# Designing a minibinder for a DUF4265 domain-containing protein from Streptomyces

Target: MIRVEPSALQPTIRLLAGKKTSGEPVFEEVPVEELTPPGEYRLLASPGLVLGVACGDVVRVDSTTGEFDVLLRGGNLCIQLYGPPPVGDSVAQAIESLGGWRDGRASKLTVFTLPAVRGFSEVENVLNSVAEENSGVEWFYGNVYEKDGVTPLNWWK

Starting binder: MTPAEVIAQFGDDFLESFLKGFFSSDEEDEEEEEELEEKYDKEFDKYIEELSKVKREMKEYFNEALQ

Modelled complex:
Amino acid sequence: MIRVEPSALQPTIRLLAGKKTSGEPVFEEVPVEELTPPGEYRLLASPGLVLGVACGDVVRVDSTTGEFDVLLRGGNLCIQLYGPPPVGDSVAQAIESLGGWRDGRASKLTVFTLPAVRGFSEVENVLNSVAEENSGVEWFYGNVYEKDGVTPLNWWK
Amino acid sequence: MTPAEVIAQFGDDFLESFLKGFFSSDEEDEEEEEELEEKYDKEFDKYIEELSKVKREMKEYFNEALQ
Repeated sequence: MIRVEPSALQPTIRLLAGKKTSGEPVFEEVPVEELTPPGEYRLLASPGLVLGVACGDVVRVDSTTGEFDVLLRGGNLCIQLYGPPPVGDSVAQAIESLGGWRDGRASKLTVFTLPAVRGFSEVENVLNSVAEENSGVEWFYGNVYEKDGVTPLNWWK
Repeated sequence: MTPAEVIAQFGDDFLESFLKGFFSSDEEDEEEEEELEEKYDKEFDKYIEELSKVKREMKEYFNEALQ
């Protein structure tokens, strides 16, 4: 899959990430490619808050509610690395050498996307090493559970 | 408590800043977000703790499936 760097001019779709204590919805605007029929999109980046999807996945979205269903998995893993930006920067080259790339960055989170066909051993070795070397750093797959964050998936098998 | 439920504990200013700059490589966005994350350090630590609990609870499934 060819990765396209998202920008402010790139089309986005609002995905429901959660709700505030007031009941107000929290949306994440994710860069997308619009598909046919209307209401279907391919994600161009792995989200930072929305769980259960990754770059390359095709979703059907209710534009009013931000609720979505995954229609097709794009074959990529979303990797969430929690730690300060220098830690995320330190692994970016290793992730790129495995065919991955960075989709998003915040002060305590870096999100990478990586083709699952490469297998999991090499990327887990990289991520486990950086977590052992840096106190308080954790990493997670973002799309091995449903959007509820707790129901396991199995699309990579 | 699930990771999705912990999102409700963050303030609107943090969520708006995070969502605005997440896909950008703009360094200024990161500085603004860092200041807000210091304000919400306890909430952020709890979010990470809940993610870690889920990872530990499901480790057996992932070890069998991924390795």

Every structure and effect on binding below is a computer prediction, and none has been measured.

## Mutant 1

Q: What is the likely effect of changing leucine 19 to alanine and serine 52 to asparagine in the binder?

A: Likely a loss in predicted binding. Alanine shrinks a hydrophobic side chain in helix 2, while asparagine keeps a helix 3 position polar. Neither design docks reliably, so no contact explains the loss, and the starting binder remains the template.

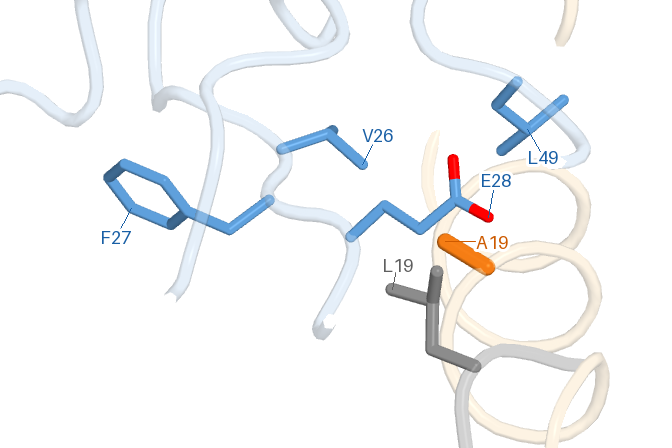
Leucine 19 to alanine near target Val26, Glu28 and Leu49, with the old side chain gray, the new one orange and target residues blue. Throughout, dashed lines are the polar contacts of just the one model drawn; only those that persist from model to model count as bonds in the text.

## Mutant 2

Q: Is the binder predicted to bind better with phenylalanine 22 to aspartate and phenylalanine 62 to threonine?

A: No, worse. Aromatic rings in the binder's loop and helix 3 give way to small polar groups. Losing hydrophobic surface may hurt, but the binding position is too uncertain to tell.

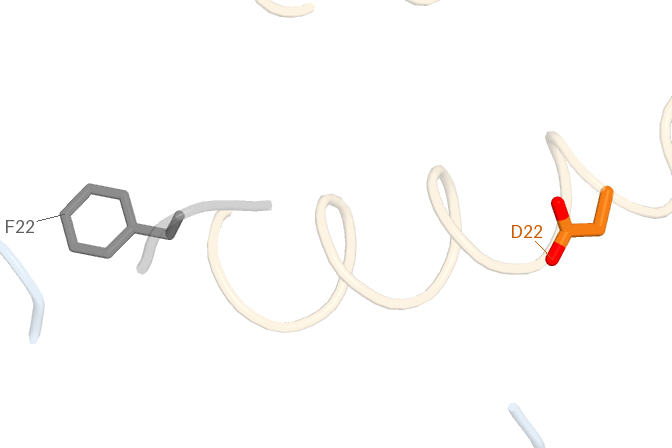
Phenylalanine 22 to aspartate, with the old binder laid onto the new pose and no target residue close enough to draw.

## Mutant 3

Q: Are alanine 8 to tyrosine and leucine 15 to asparagine expected to undermine the template?

A: Yes, they undermine it. Binder helix 1 gains a bulky ring, and helix 2 trades a hydrophobic side chain for one less suited to helices. There are no dependable contacts to compare.

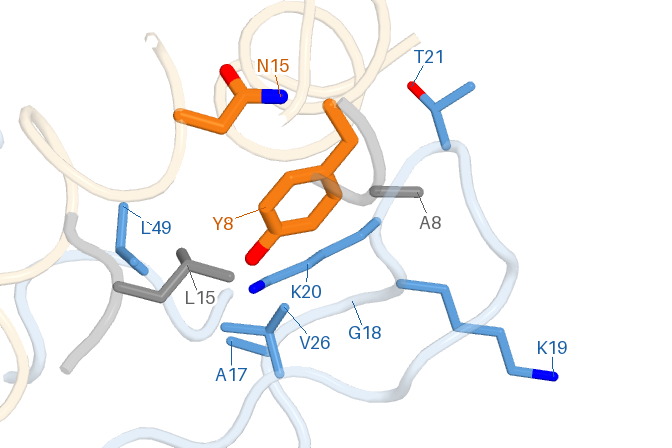
Alanine 8 to tyrosine and leucine 15 to asparagine near target Ala17 through Thr21, Val26 and Leu49.

## Mutant 4

Q: What is the likely effect of glycine 21 to lysine, glutamate 30 to valine and leucine 51 to phenylalanine?

A: The predicted effect is weaker binding. The binder's loop loses a flexible glycine, while helix 3 loses a charge and gains a ring. Docking stays uncertain, leaving the cause unclear.

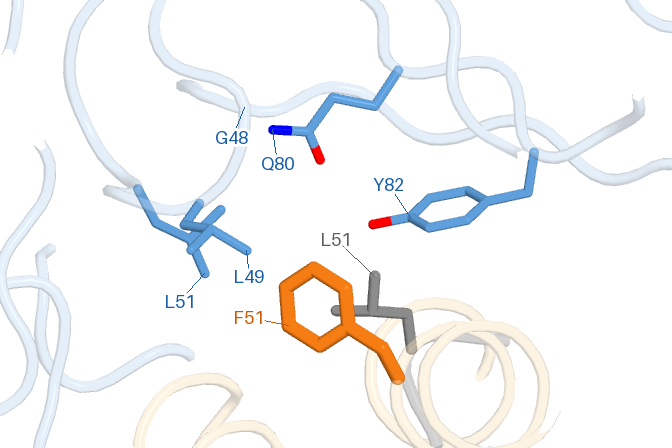
Leucine 51 to phenylalanine near target Leu49, Leu51 and Tyr82, with the old binder laid onto the new pose.

## Mutant 5

Q: Should the binder bind better with phenylalanine 22 to histidine and isoleucine 48 to valine?

A: No, it is predicted to do worse. The loop's ring becomes more polar and a helix 3 side chain gets shorter. Both reduce hydrophobic character, though no trustworthy pose links this to the result.

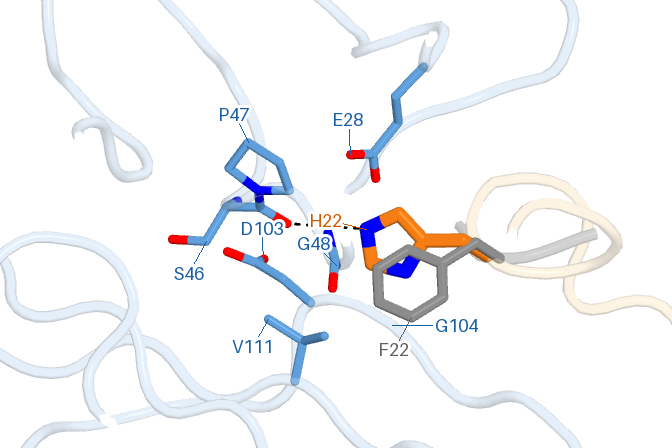
Phenylalanine 22 to histidine near target Pro47, Gly48, Gly104 and Val111.

## Mutant 6

Q: Do phenylalanine 18 to histidine and lysine 55 to arginine undermine the template's predicted binding?

A: Yes, they do. Histidine makes binder helix 2 more polar, while arginine preserves a positive charge in helix 3. With the binder's placement unresolved, neither can be singled out.

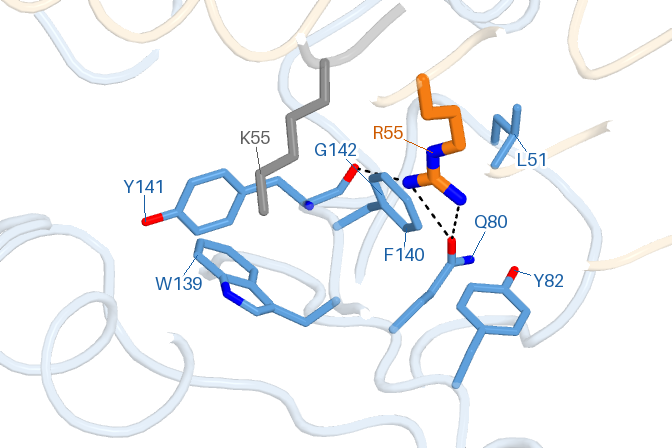
Lysine 55 to arginine near target Tyr82, Trp139 and Phe140.

## Mutant 7

Q: What is the likely effect of phenylalanine 22 to leucine and leucine 66 to methionine?

A: Likely no real change. Both positions, in the loop and at the end of helix 3, stay hydrophobic. No convincing pose emerges, and the starting binder is still the template.

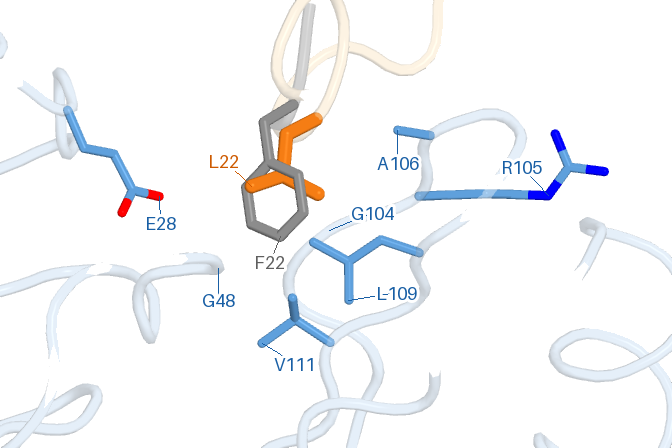
Phenylalanine 22 to leucine near target Gly104, Arg105, Leu109 and Val111.

## Mutant 8

Q: Is the binder expected to bind better with phenylalanine 22 to leucine and phenylalanine 23 to tyrosine?

A: Yes, better, and this becomes the template. The loop now has a defined seat. Binder Leu22 rests against target Gly104, Arg105, Ala106, Leu109 and Val111, and its backbone hydrogen-bonds to that of Arg105. Binder Tyr23 lies against target Pro6, Pro31, Ala45 and Asp103 and hydrogen-bonds to the backbone of Ser46.

Leu22 brings no gain in mutant 7, which suggests that tyrosine's added hydroxyl matters, although the two substitutions may work together.

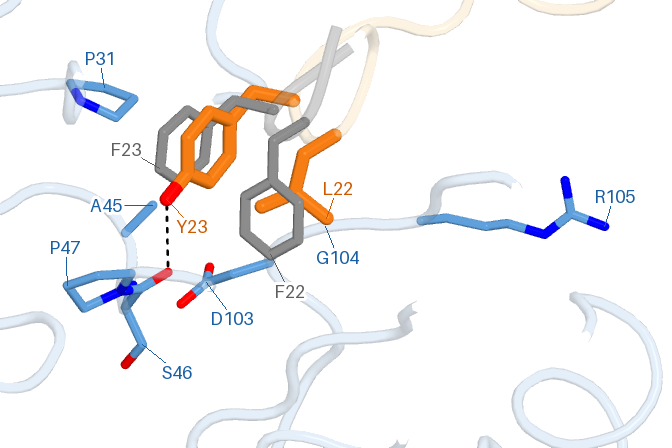
Phenylalanine 22 to leucine and phenylalanine 23 to tyrosine near target Pro31, Ala45, Ser46 and Arg105.

## Mutant 9

Q: Are proline 3 to glutamate, phenylalanine 10 to tyrosine and tyrosine 23 to alanine predicted to undermine the template?

A: Yes, severely, and the binder no longer docks convincingly. In the template, helix 1 places Pro3 against target Leu51 and Gly149, while Phe10 only grazes target Lys20. Alanine at binder position 23 removes both the ring and the hydroxyl that seem to anchor the loop. That is a plausible cause, but the other substitutions may contribute.

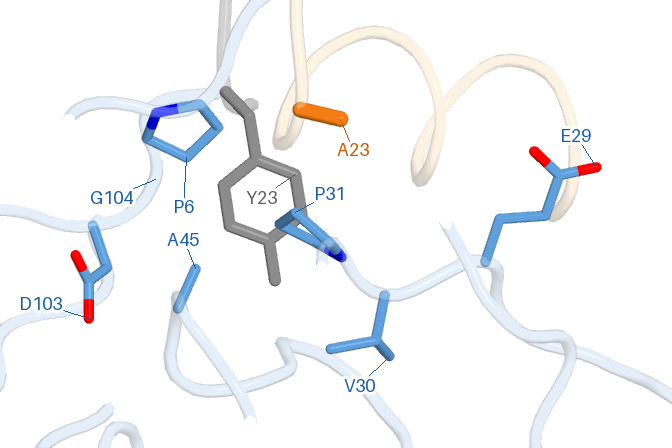
Tyrosine 23 to alanine near target Pro6, Pro31, Ala45 and Asp103.

## Mutant 10

Q: What is the likely effect of leucine 22 to isoleucine, phenylalanine 44 to methionine and phenylalanine 62 to glycine?

A: Likely a large loss in predicted binding, with no reliable pose left. In the template's helix 3, Phe44 meets target Tyr82 and Lys108, and Phe62 meets target Phe120, Tyr141, Val144 and Tyr145. Glycine erases the latter side chain and tends to loosen helices, while isoleucine's branching may fit the loop's seat poorly. These effects cannot be separated.

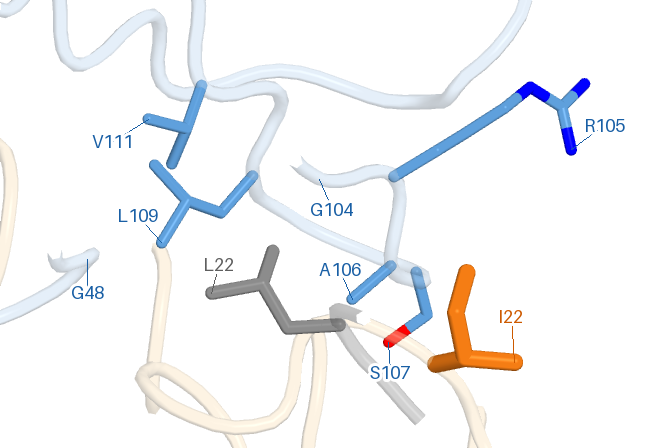
Leucine 22 to isoleucine near target Arg105, Leu109 and Val111, with the mutant laid onto the earlier pose.

## Mutant 11

Q: Is binding predicted to improve with leucine 22 to phenylalanine and glutamate 33 to aspartate?

A: No, it stays about the same, so the template is kept. Binder Phe22 occupies much the same hydrophobic patch as leucine and retains the backbone bond to target Arg105. In helix 3, Glu33 only brushes target Ala106 and Ser107, so the shorter aspartate gives up little. Position 22 apparently accepts either leucine or phenylalanine.

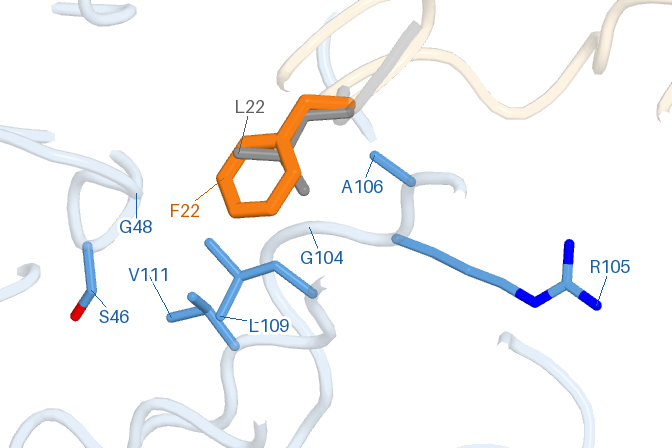
Leucine 22 to phenylalanine near target Gly48, Arg105, Leu109 and Val111.

## Mutant 12

Q: Are glutamate 33 to lysine and tyrosine 47 to phenylalanine expected to undermine what the template does well?

A: No, they build on it substantially, giving a new template. Binder Lys33 hydrogen-bonds to the backbone of target Arg105, where glutamate makes no such bond. Lysine can donate to a carbonyl oxygen, which may outweigh having two positive charges close together.

Further along helix 3, binder Phe47 gives up tyrosine's hydrogen bond and contact with target Tyr82 and touches target Leu49 instead. Contacts also change around the binder's first two helices, so neither substitution alone earns the credit.

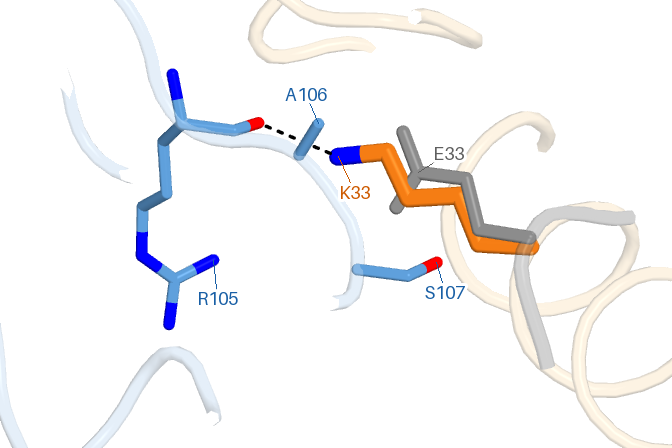
Glutamate 33 to lysine near target Arg105, Ala106 and Ser107.

## Mutant 13

Q: What is the likely effect of isoleucine 48 to glutamate and lysine 59 to glutamate?

A: Likely a loss in predicted binding, and the pose shifts. Binder Ile48 sits against target Tyr82 and Lys108, whereas glutamate touches only Gly136. Binder Lys59 lies along target Trp139 and Phe140 and hydrogen-bonds to the Trp139 backbone, but its replacement finds no stable partner. Added negative charge on helix 3 may suit this aromatic surface poorly, especially beside target Glu138.

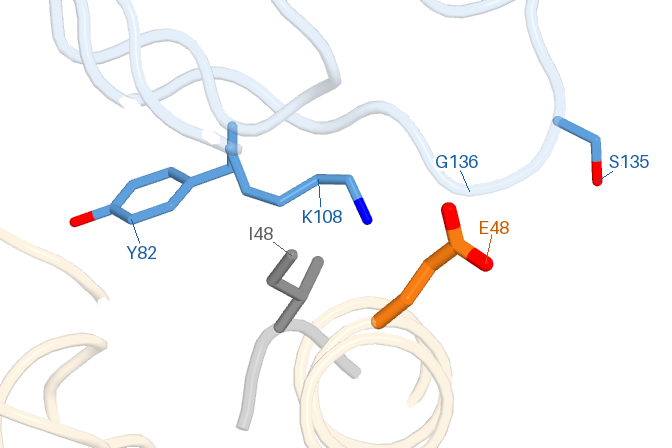
Isoleucine 48 to glutamate near target Tyr82, Lys108 and Gly136.

## Mutant 14

Q: Is the binder predicted to bind better with alanine 4 to leucine, serine 52 to lysine and methionine 58 to glutamine?

A: Yes, better, and all three pass into the template. In helix 1, Ala4 only skims target Ala17 and Gly18, while leucine fits against both and reaches Val26. In helix 3, Ser52 touches target Phe140, whereas lysine forms a salt bridge with Glu138 and hydrogen-bonds to the Val137 backbone. Binder Gln58 keeps methionine's contact with target Tyr145 and hydrogen-bonds to the Gly149 backbone.

Better hydrophobic filling and charge pairing may both help, but the pose also shifts, obscuring each substitution's share.

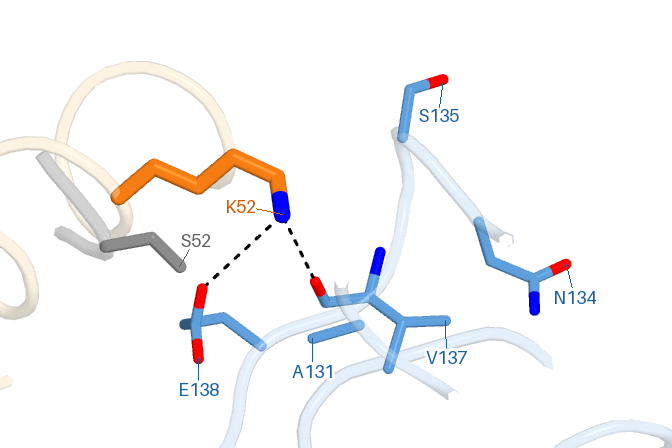
Serine 52 to lysine near target Ser135, Val137 and Glu138, with the old binder laid onto the new pose.

## Mutant 15

Q: Are phenylalanine 18 to leucine and leucine 36 to phenylalanine predicted to undermine the template?

A: Yes, they undermine it. In helix 2, binder Phe18 spans target Tyr82, Lys108 and Leu109, and the smaller leucine loses Leu109. In helix 3, binder Phe36 contacts target Ser107 and Lys108, where leucine hardly reaches Ser107. A ring against these polar residues may not repay the lost hydrophobic contact. Binder Pro3 also leaves target Tyr82 and Phe140.

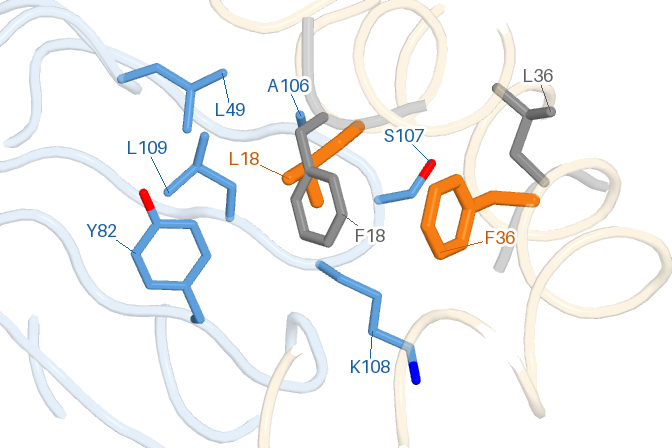
Phenylalanine 18 to leucine and leucine 36 to phenylalanine near target Tyr82, Ser107, Lys108 and Leu109.

## Mutant 16

Q: What is the likely effect of proline 3 to valine and phenylalanine 47 to methionine?

A: Likely no real change, and the template stands. Binder Val3 meets target Tyr82 and Phe140 just as proline does. Binder Phe47 rests on target Tyr82 in this template, and methionine does the same. Both positions seem to tolerate another nonpolar side chain of similar size.

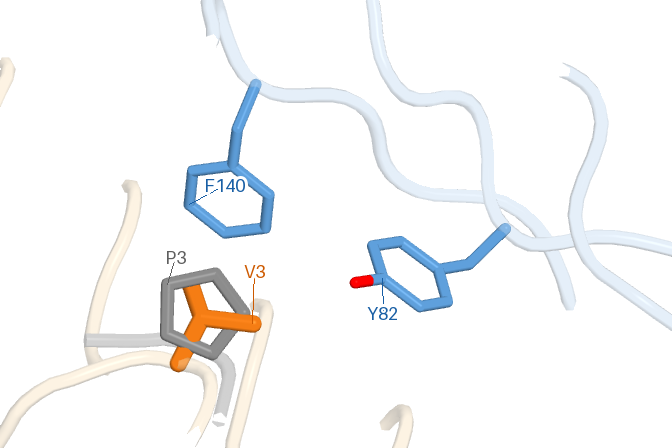
Proline 3 to valine near target Tyr82 and Phe140.

## Mutant 17

Q: Is the binder expected to bind better with leucine 22 to phenylalanine and isoleucine 48 to proline?

A: No, worse. Binder Phe22 keeps leucine's contacts and adds target Pro47, Gly48 and Leu109. Binder Ile48 runs along target Gly136, Val137 and Glu138, but proline keeps only Gly136, and binder Phe44 loses target Tyr82 and Gly83. Since Phe22 is tolerated in mutant 11, proline is the likelier cause, perhaps by distorting helix 3.

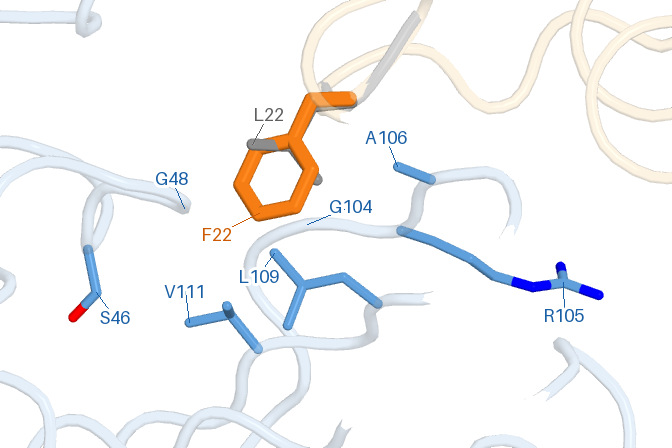
Leucine 22 to phenylalanine near target Gly48, Arg105, Leu109 and Val111.

## Mutant 18

Q: Are leucine 4 to alanine and tyrosine 23 to phenylalanine expected to undermine the template?

A: Yes, they undermine it. Binder Ala4 loses leucine's close fit with target Ala17, Gly18 and Val26. Binder Phe23 stays against target Pro31, Ala45 and Asp103, but without a hydroxyl it cannot bond to the Ser46 backbone. Either loss could explain the decline.

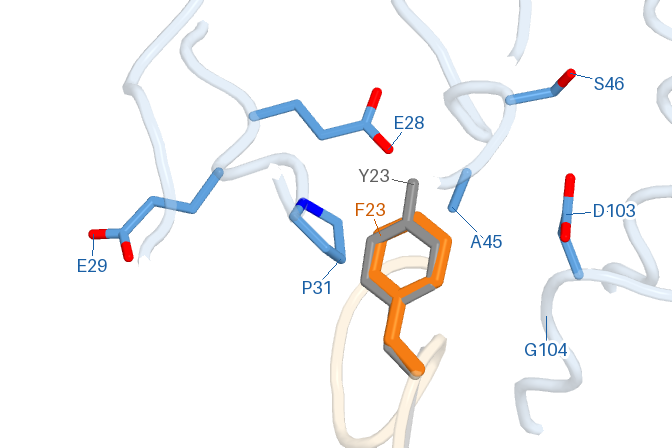
Tyrosine 23 to phenylalanine near target Pro31, Ala45, Ser46 and Asp103.

## What the predictions favor

The best design is mutant 14, which combines Leu4, Leu22, Tyr23, Lys33, Phe47, Lys52 and Gln58. It has a confidently modelled interface and is predicted to bind far better than the starting binder.

Its sequence: MTPLEVIAQFGDDFLESFLKGLYSSDEEDEEEKEELEEKYDKEFDKFIEELKKVKREQKEYFNEALQ

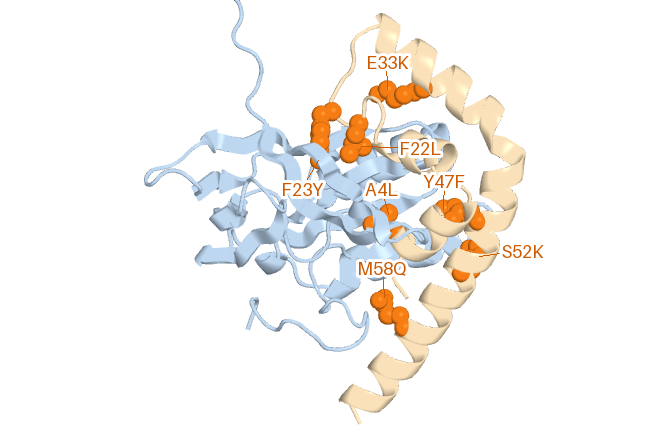
The final complex, with the target pale blue, the binder pale orange and side chains that differ from the start as orange spheres.

In the binder's loop, the predictions favor leucine at 22, with phenylalanine sometimes tolerated, beside target Gly104 through Ala106 and Val111. They favor tyrosine at 23, where it bonds to the target's Ser46 backbone.

Target Tyr82 and Phe140 appear to want nonpolar cover, supplied by binder Pro3, Phe18, Phe44, Phe47 and Leu51. Binder Leu4 fills space by target Val26, Ile48 lies along target Val137, and Phe62 meets target Tyr145. Around these, the predictions favor long hydrogen-bond donors: binder Lys33 for the target's Arg105 backbone, Lys52 for Glu138, Lys55 for the Trp139 backbone and Gln58 for the Gly149 backbone. Binder Asp12, Glu30 and Asp41 pair with target Lys20, Arg105 and Lys108, respectively.

The predictions disfavor polar replacements at binder position 22, smaller side chains at 4, 18, 23 and 62, glutamate at 48 and 59, and proline within helix 3. Every mutant combines substitutions, so these preferences remain inferences.